The target is a DUF3251 domain-containing protein. Its binding site runs along one face of a long helix, where hydrophobic and polar side chains mingle, and continues onto nearby strands and loops.

Target sequence: MTRRYLKLALLGSLFTLSACAQQSEVRQLHQSVSTLNKEMSKLNQETVKITQQNSLNAKSESGVYLLPGANTPARLNSQLGMLRMSLKDIAPNAGGTRLTLLIQGESNTPLPAFSGTVEWGQIQGTTENPQEVNVQNQLISAPASTLAPSDVSVPLQLNGITPEQLGFIRIHDIQPANMQ

The binder is a 75-residue minibinder made of two helices joined by a short loop.

Starting sequence: SLAQEVLRVIRIIFSLIRRVKRIVKKKLNENLSEEEDERLNAELERLEAEARRLYVEFQRLVAEEQARAAAANNN

The two are predicted to dock like this:
Amino acid sequence: MTRRYLKLALLGSLFTLSACAQQSEVRQLHQSVSTLNKEMSKLNQETVKITQQNSLNAKSESGVYLLPGANTPARLNSQLGMLRMSLKDIAPNAGGTRLTLLIQGESNTPLPAFSGTVEWGQIQGTTENPQEVNVQNQLISAPASTLAPSDVSVPLQLNGITPEQLGFIRIHDIQPANMQ
Amino acid sequence: SLAQEVLRVIRIIFSLIRRVKRIVKKKLNENLSEEEDERLNAELERLEAEARRLYVEFQRLVAEEQARAAAANNN
């Protein structure tokens, strides 16, 4: 929050530096600083999410955490073997959040039909002491895969939470299921 | 010139950011082993730390020039 105002102050400061430079150099410098501040902000946001996701997963006794904005997969050791999970296409929908949960098997055997639990909510607190609030869950299922390694897409609708509010998703209790 | 020195530091930081983006893209698009995935996590942390250190150096260079310019105006 307060760090954003410091970055804007740095842009203003560069006008002072430019008092001794050619106008084309000033424009180039101003553009480069503007881009740098923007890219550093993105780097910081992604890094915080990646670090938090890794920390949660290192401490997790069951299931795997995926944080919006981390943009990295995580692994779940499940009854079906090791699964790589990630989030894609997060968007607002019907007053909640729509997204795709991507589940990738690592074995040369196609995944069977399966079910699991998706838990979601907001995260407050620090990376070292996160607090999960307004937590909800729903059951998910997927039909048997025909290819290996399997690449399964599970569309999700998370009611009662906006993309901006969505702090985490945790997937647990993956197990074989009878899909009709 | 100071502008050129600042631009040089900025270009190094952009290079580090591009490497971070490449690693994130690789993690999203490839089925990496657990060992390689952990190695890339460590590399991301290192590159981010390096980029942040250089960003602080950039801020220091700007502050030093502002102080020099202010002192010159008071003479």

All structures and effects on binding described here are computed, not measured at the bench. Each variant adds one substitution to the running best and is compared with it.

## Y55V

For the binder carrying Y55V, the predicted association with the target is strongly disfavored relative to the starting design. Y55, on helix 2, lies against target L36 and M40 and hydrogen bonds to target N37. With valine, the binder cannot be placed reliably. A short, branched side chain presumably replaces neither the ring's packing nor the hydroxyl's bond. Tyrosine stays.

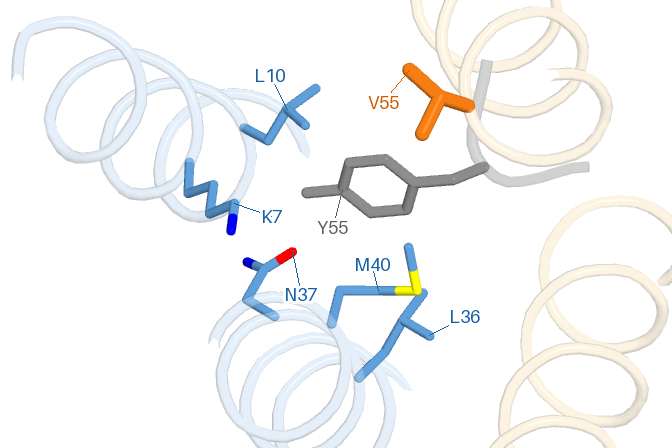
Y55V laid onto the earlier pose, with the old side chain gray, the new one orange, and target K7, L10, L36, N37 and M40 blue. Throughout, dashed lines are the polar contacts of just the one model drawn; the discussion ignores those that don't recur across predictions.

## I10P

The I10P variant's affinity is estimated to be far lower than that of the running best. I10 sits within helix 1 and touches target L36, while the proline variant has no trustworthy pose. Proline lacks a backbone amide hydrogen, so it probably disrupts the helix as well as the local packing. Isoleucine is kept.

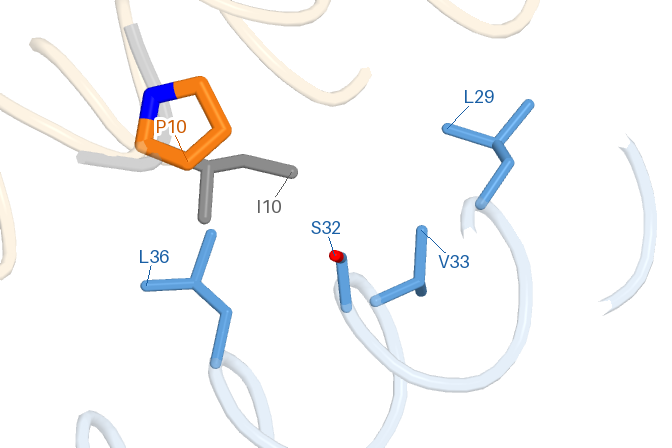
I10P beside target L29, S32, V33 and L36.

## E34Q

For E34Q, the computed call is no real difference. E34, early in helix 2, rests against target R75. Glutamine makes no lasting contact, while binder N41 gains a hydrogen bond to target N54. The negative charge seems dispensable here, but the substitution is not carried forward.

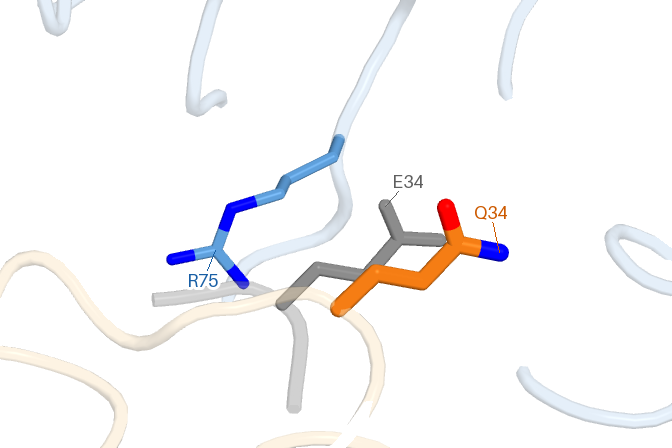
E34Q beside target R75.

## E48T

With E48T, predicted affinity improves over the running best. On helix 2, E48 packs against target L43 and T47 and hydrogen bonds to the latter. Threonine keeps only the packing with T47, but its neighbors engage: binder N41 and R52 hydrogen bond to target N54 and T47, respectively, and binder L44 meets target I50. The salt bridge from binder D37 to target R75 is lost.

A shorter, uncharged side chain may let the helices settle together more comfortably. This variant becomes the running best.

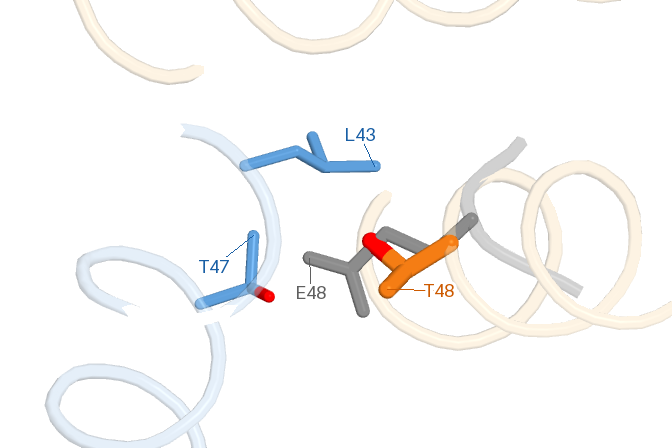
E48T with target L43 and T47.

## N41L

For the N41L variant, modelled binding probably persists unchanged. This helix 2 position trades its hydrogen bond to target N54 for packing against the same residue, and binder D37 regains its salt bridge with target R75. The gains and the loss may offset one another. Asparagine remains.

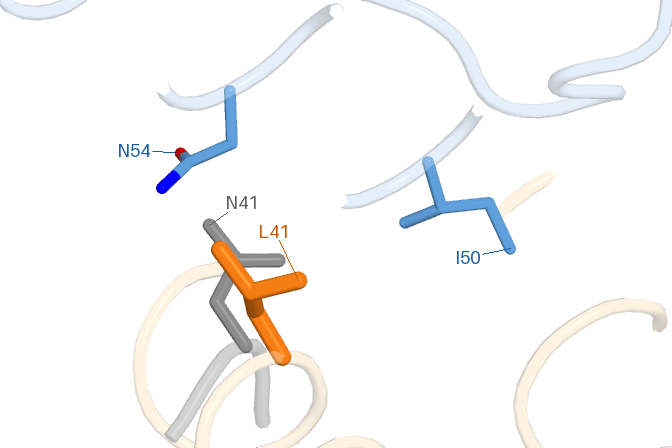
N41L with target I50 and N54.

## N31R

Binding after N31R is predicted to be greatly improved. In the binder's loop, N31 only grazes target R75, R84 and E106. Arginine forms a salt bridge with target D151, hydrogen bonds to the backbone of target G105 and S150, and lies against target P149. Its length and its charged tip, rich in hydrogen bond donors, seem well matched to a carboxylate among backbone carbonyls.

Nearby, binder K27 moves from target T72 to P73, and binder L28 meets target N71 and P73. Binder V20 and N41 lose their respective contacts with target L43 and N54. R31 joins T48 in the running best.

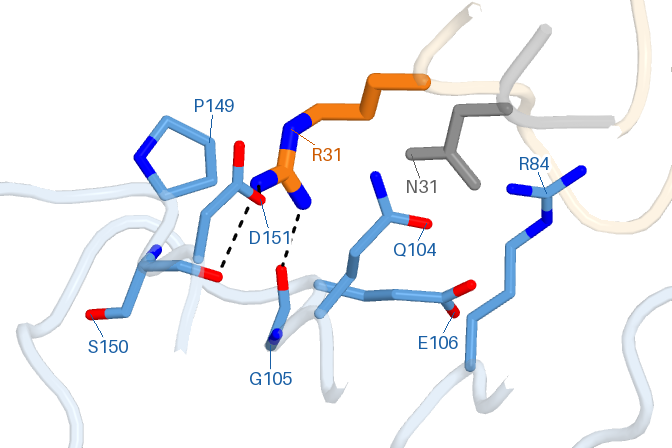
N31R among target R84, G105, E106, P149, S150 and D151.

## R11Q

For the binder carrying R11Q, the computed association is on par with the running best. Neither residue holds a steady contact with the target from this helix 1 position, which likely explains why removing the charge matters so little. R11 stays.

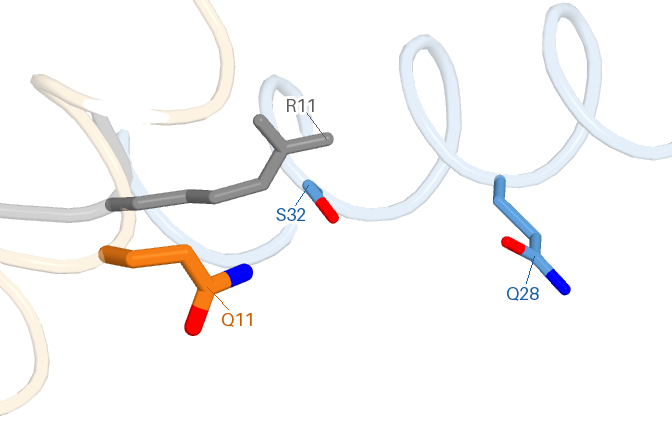
R11Q with target Q28 and S32.

## V24L

The V24L variant's affinity is estimated to be close to that of the running best. V24, on helix 1, just brushes target E46 and N71. The longer leucine packs against E46, and binder L28 picks up target T72. Hydrophobic contact with such polar partners may be worth little, and valine is retained.

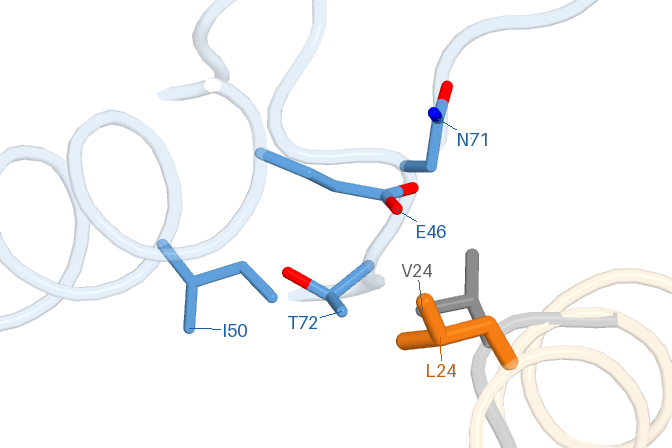
V24L near target E46, I50, N71 and T72.

## L7F

The prediction for L7F is no appreciable difference. L7, on helix 1, contacts target L29. Phenylalanine keeps that contact and also reaches target E25, but binder I10 comes away from target L36. The ring appears to redistribute the packing without improving it, so leucine stays.

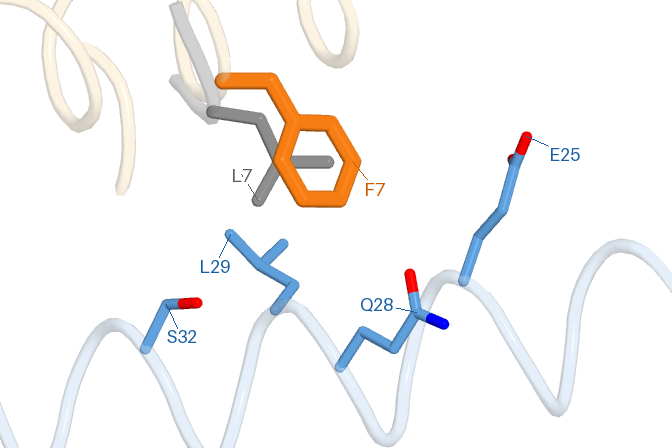
L7F facing target E25, Q28, L29 and S32.

## F58Y

With F58Y, the affinity of the running best is expected to be retained. Either ring packs from helix 2 against target V33 and L36, and the added hydroxyl finds no hydrogen bond partner on the target. The substitution is not kept.

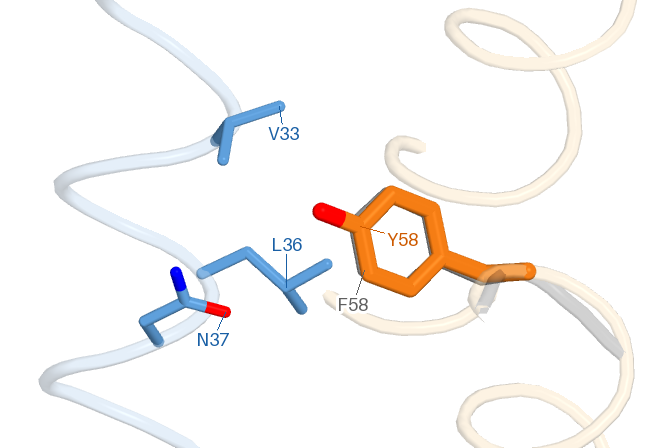
F58Y beside target V33, L36 and N37.

## I17R

For the I17R variant, modelled binding deteriorates. I17, midway along helix 1, leans on target E39. Arginine forms salt bridges with target E39 and E46 and packs against target K42, L43 and E46, but it also brings its positive charge close to that of K42.

The pose shifts. Binder L2 gains target L29, and binder V6 gains target S32 and V33, while binder L7, I13 and F14 lose target L29, L36 and T35, respectively. Repulsion and displaced packing plausibly outweigh the new salt bridges. Isoleucine remains.

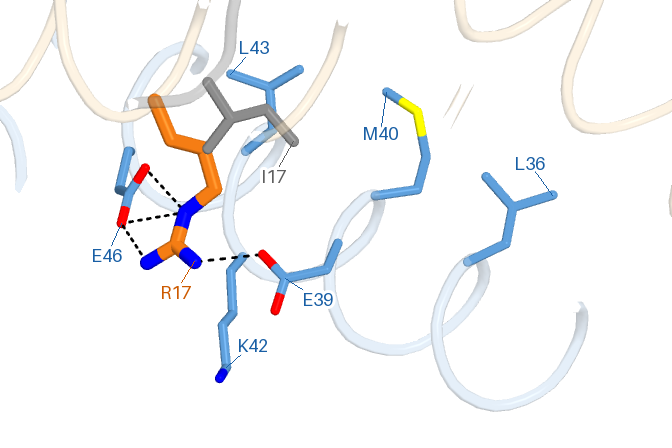
I17R among target L36, E39, M40, K42, L43 and E46.

## F58L

Binding after F58L is tentatively predicted to be unchanged. Where phenylalanine covers target V33 and L36, leucine only skims L36. The contacts do not explain why this loss costs so little, though the result suggests that a ring is optional here. F58 is kept.

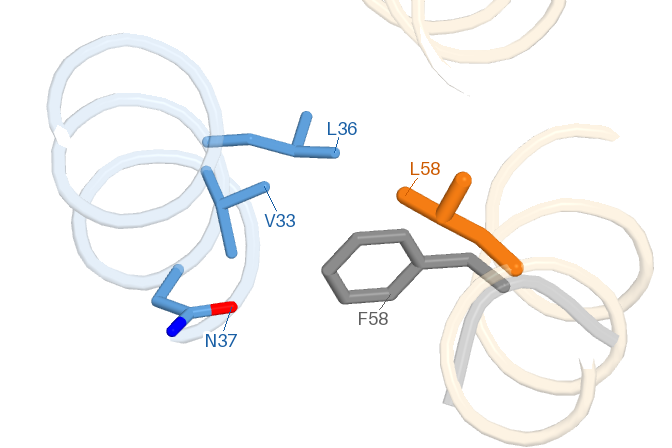
F58L beside target V33, L36 and N37.

## Q4R

For the binder carrying Q4R, the predicted association is level with the running best. Near the start of helix 1, neither glutamine nor arginine engages the target consistently in this comparison, and no salt bridge forms with nearby target E25. Q4 stays.

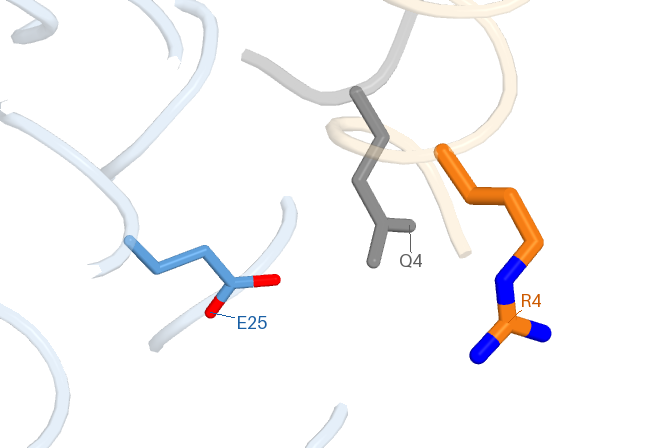
Q4R near target E25.

## N41Q

The N41Q variant's estimated affinity is about that of the running best. In this background, binder N41 makes only glancing contact with target T72, and glutamine is similarly marginal against target I50 and T72. An extra methylene apparently secures nothing, and asparagine is retained.

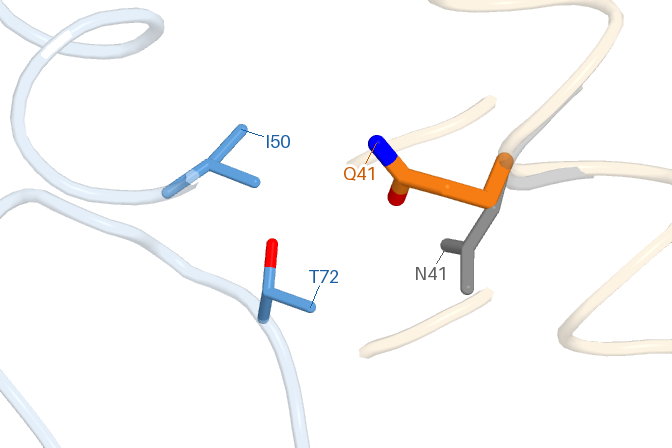
N41Q with target I50 and T72.

## L44I

For L44I, the computed call is a tie. L44, on helix 2, by now scarcely reaches target I50, and isoleucine has no persistent contact. There is probably little to lose at this position. The running best keeps leucine.

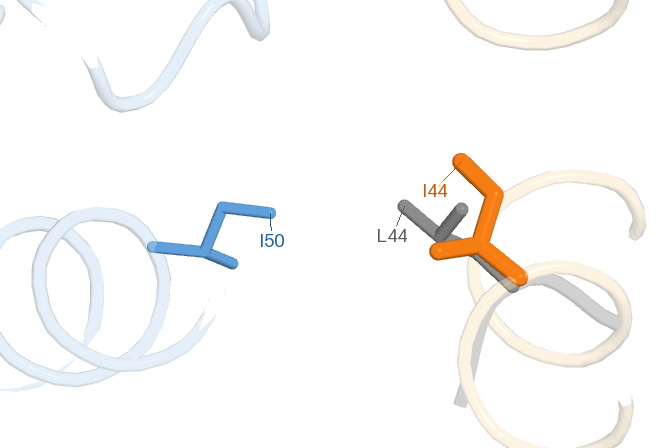
L44I near target I50.

## E34W

With E34W, predicted affinity is sharply diminished versus the running best. Tryptophan rests against target R75, as glutamate does, but the contacts around the binder's loop rearrange. Binder K27 and L28 leave target P73, and K27 loses its backbone hydrogen bond to target R84. Binder L32 gains a backbone hydrogen bond to R84, while binder V20 and R31 meet target L43 and Q104, respectively.

Since glutamine is tolerated here in an earlier background, the indole's bulk is a likelier cause than the missing charge. E34 stays.

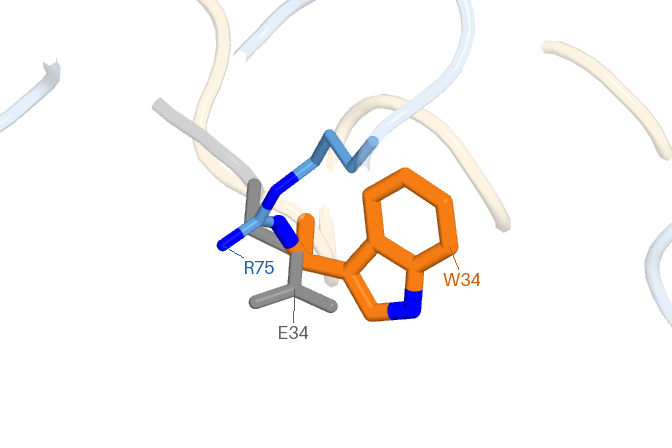
E34W beside target R75.

## V62Y

For the V62Y variant, binding is expected to improve. V62, late in helix 2, has no stable contact with the target. Tyrosine reaches target L29 and V33, and binder Q4 gains a hydrogen bond to target E25. The ring probably spans a gap that valine cannot, extending the packing along the target's hydrophobic stripe. The substitution is carried forward.

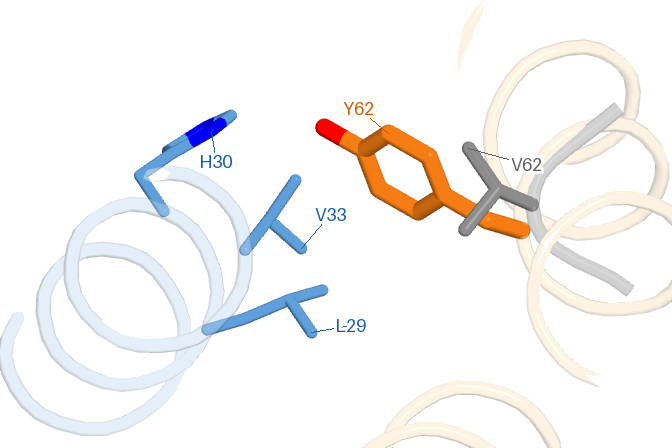
V62Y facing target L29, H30 and V33.

## The resulting design

The best design overall combines E48T, N31R and V62Y. It is predicted to bind far better than the start, and its interface is modelled with confidence.

Final sequence: SLAQEVLRVIRIIFSLIRRVKRIVKKKLNERLSEEEDERLNAELERLTAEARRLYVEFQRLYAEEQARAAAANNN

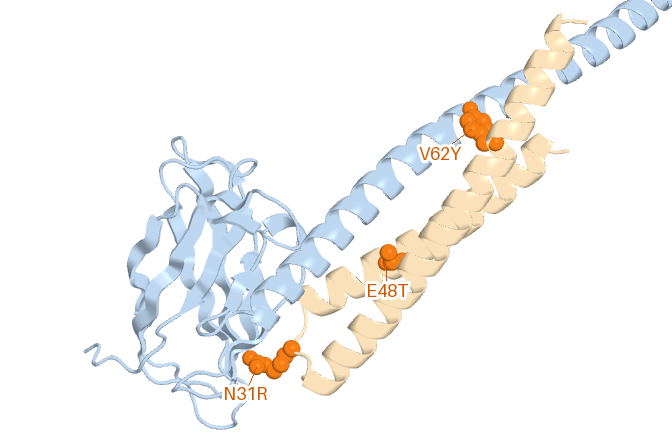
The final complex, with the target pale blue, the binder pale orange, and the side chains that differ from the start as orange spheres.

## What this target wants from a binder

Along the target's helix, the predictions favor hydrophobic cover for L29, V33, L36 and M40. Binder helix 1 supplies V6, L7, I10, I13 and F14, and helix 2 supplies Y55, F58 and Y62. Tyrosine is preferred to valine at both 55, where it also hydrogen bonds to target N37, and 62. Position 58 is more forgiving and accepts phenylalanine, tyrosine or leucine.

Farther along, the models favor isoleucine at binder position 17, beside the salt bridge from binder K21 to target E39, and a compact threonine at 48. In the final model, binder T48 lies against target L43 and binder R52 hydrogen bonds to target N44.

At the loop, the largest predicted gain comes from arginine at binder position 31, which reaches target D151 and the surrounding backbone. Around it, backbone hydrogen bonds and salt bridges from binder D37 engage target R75 and R84.

The predictions argue against proline at binder position 10, valine at 55, tryptophan at 34, and arginine at 17, close to target K42. The substitutions tried at the fringe, at 4, 11, 24, 41 and 44, make little difference. Added contacts alone are a poor guide: the favored side chains suit their partners while leaving the hydrophobic stripe covered and the loop seated.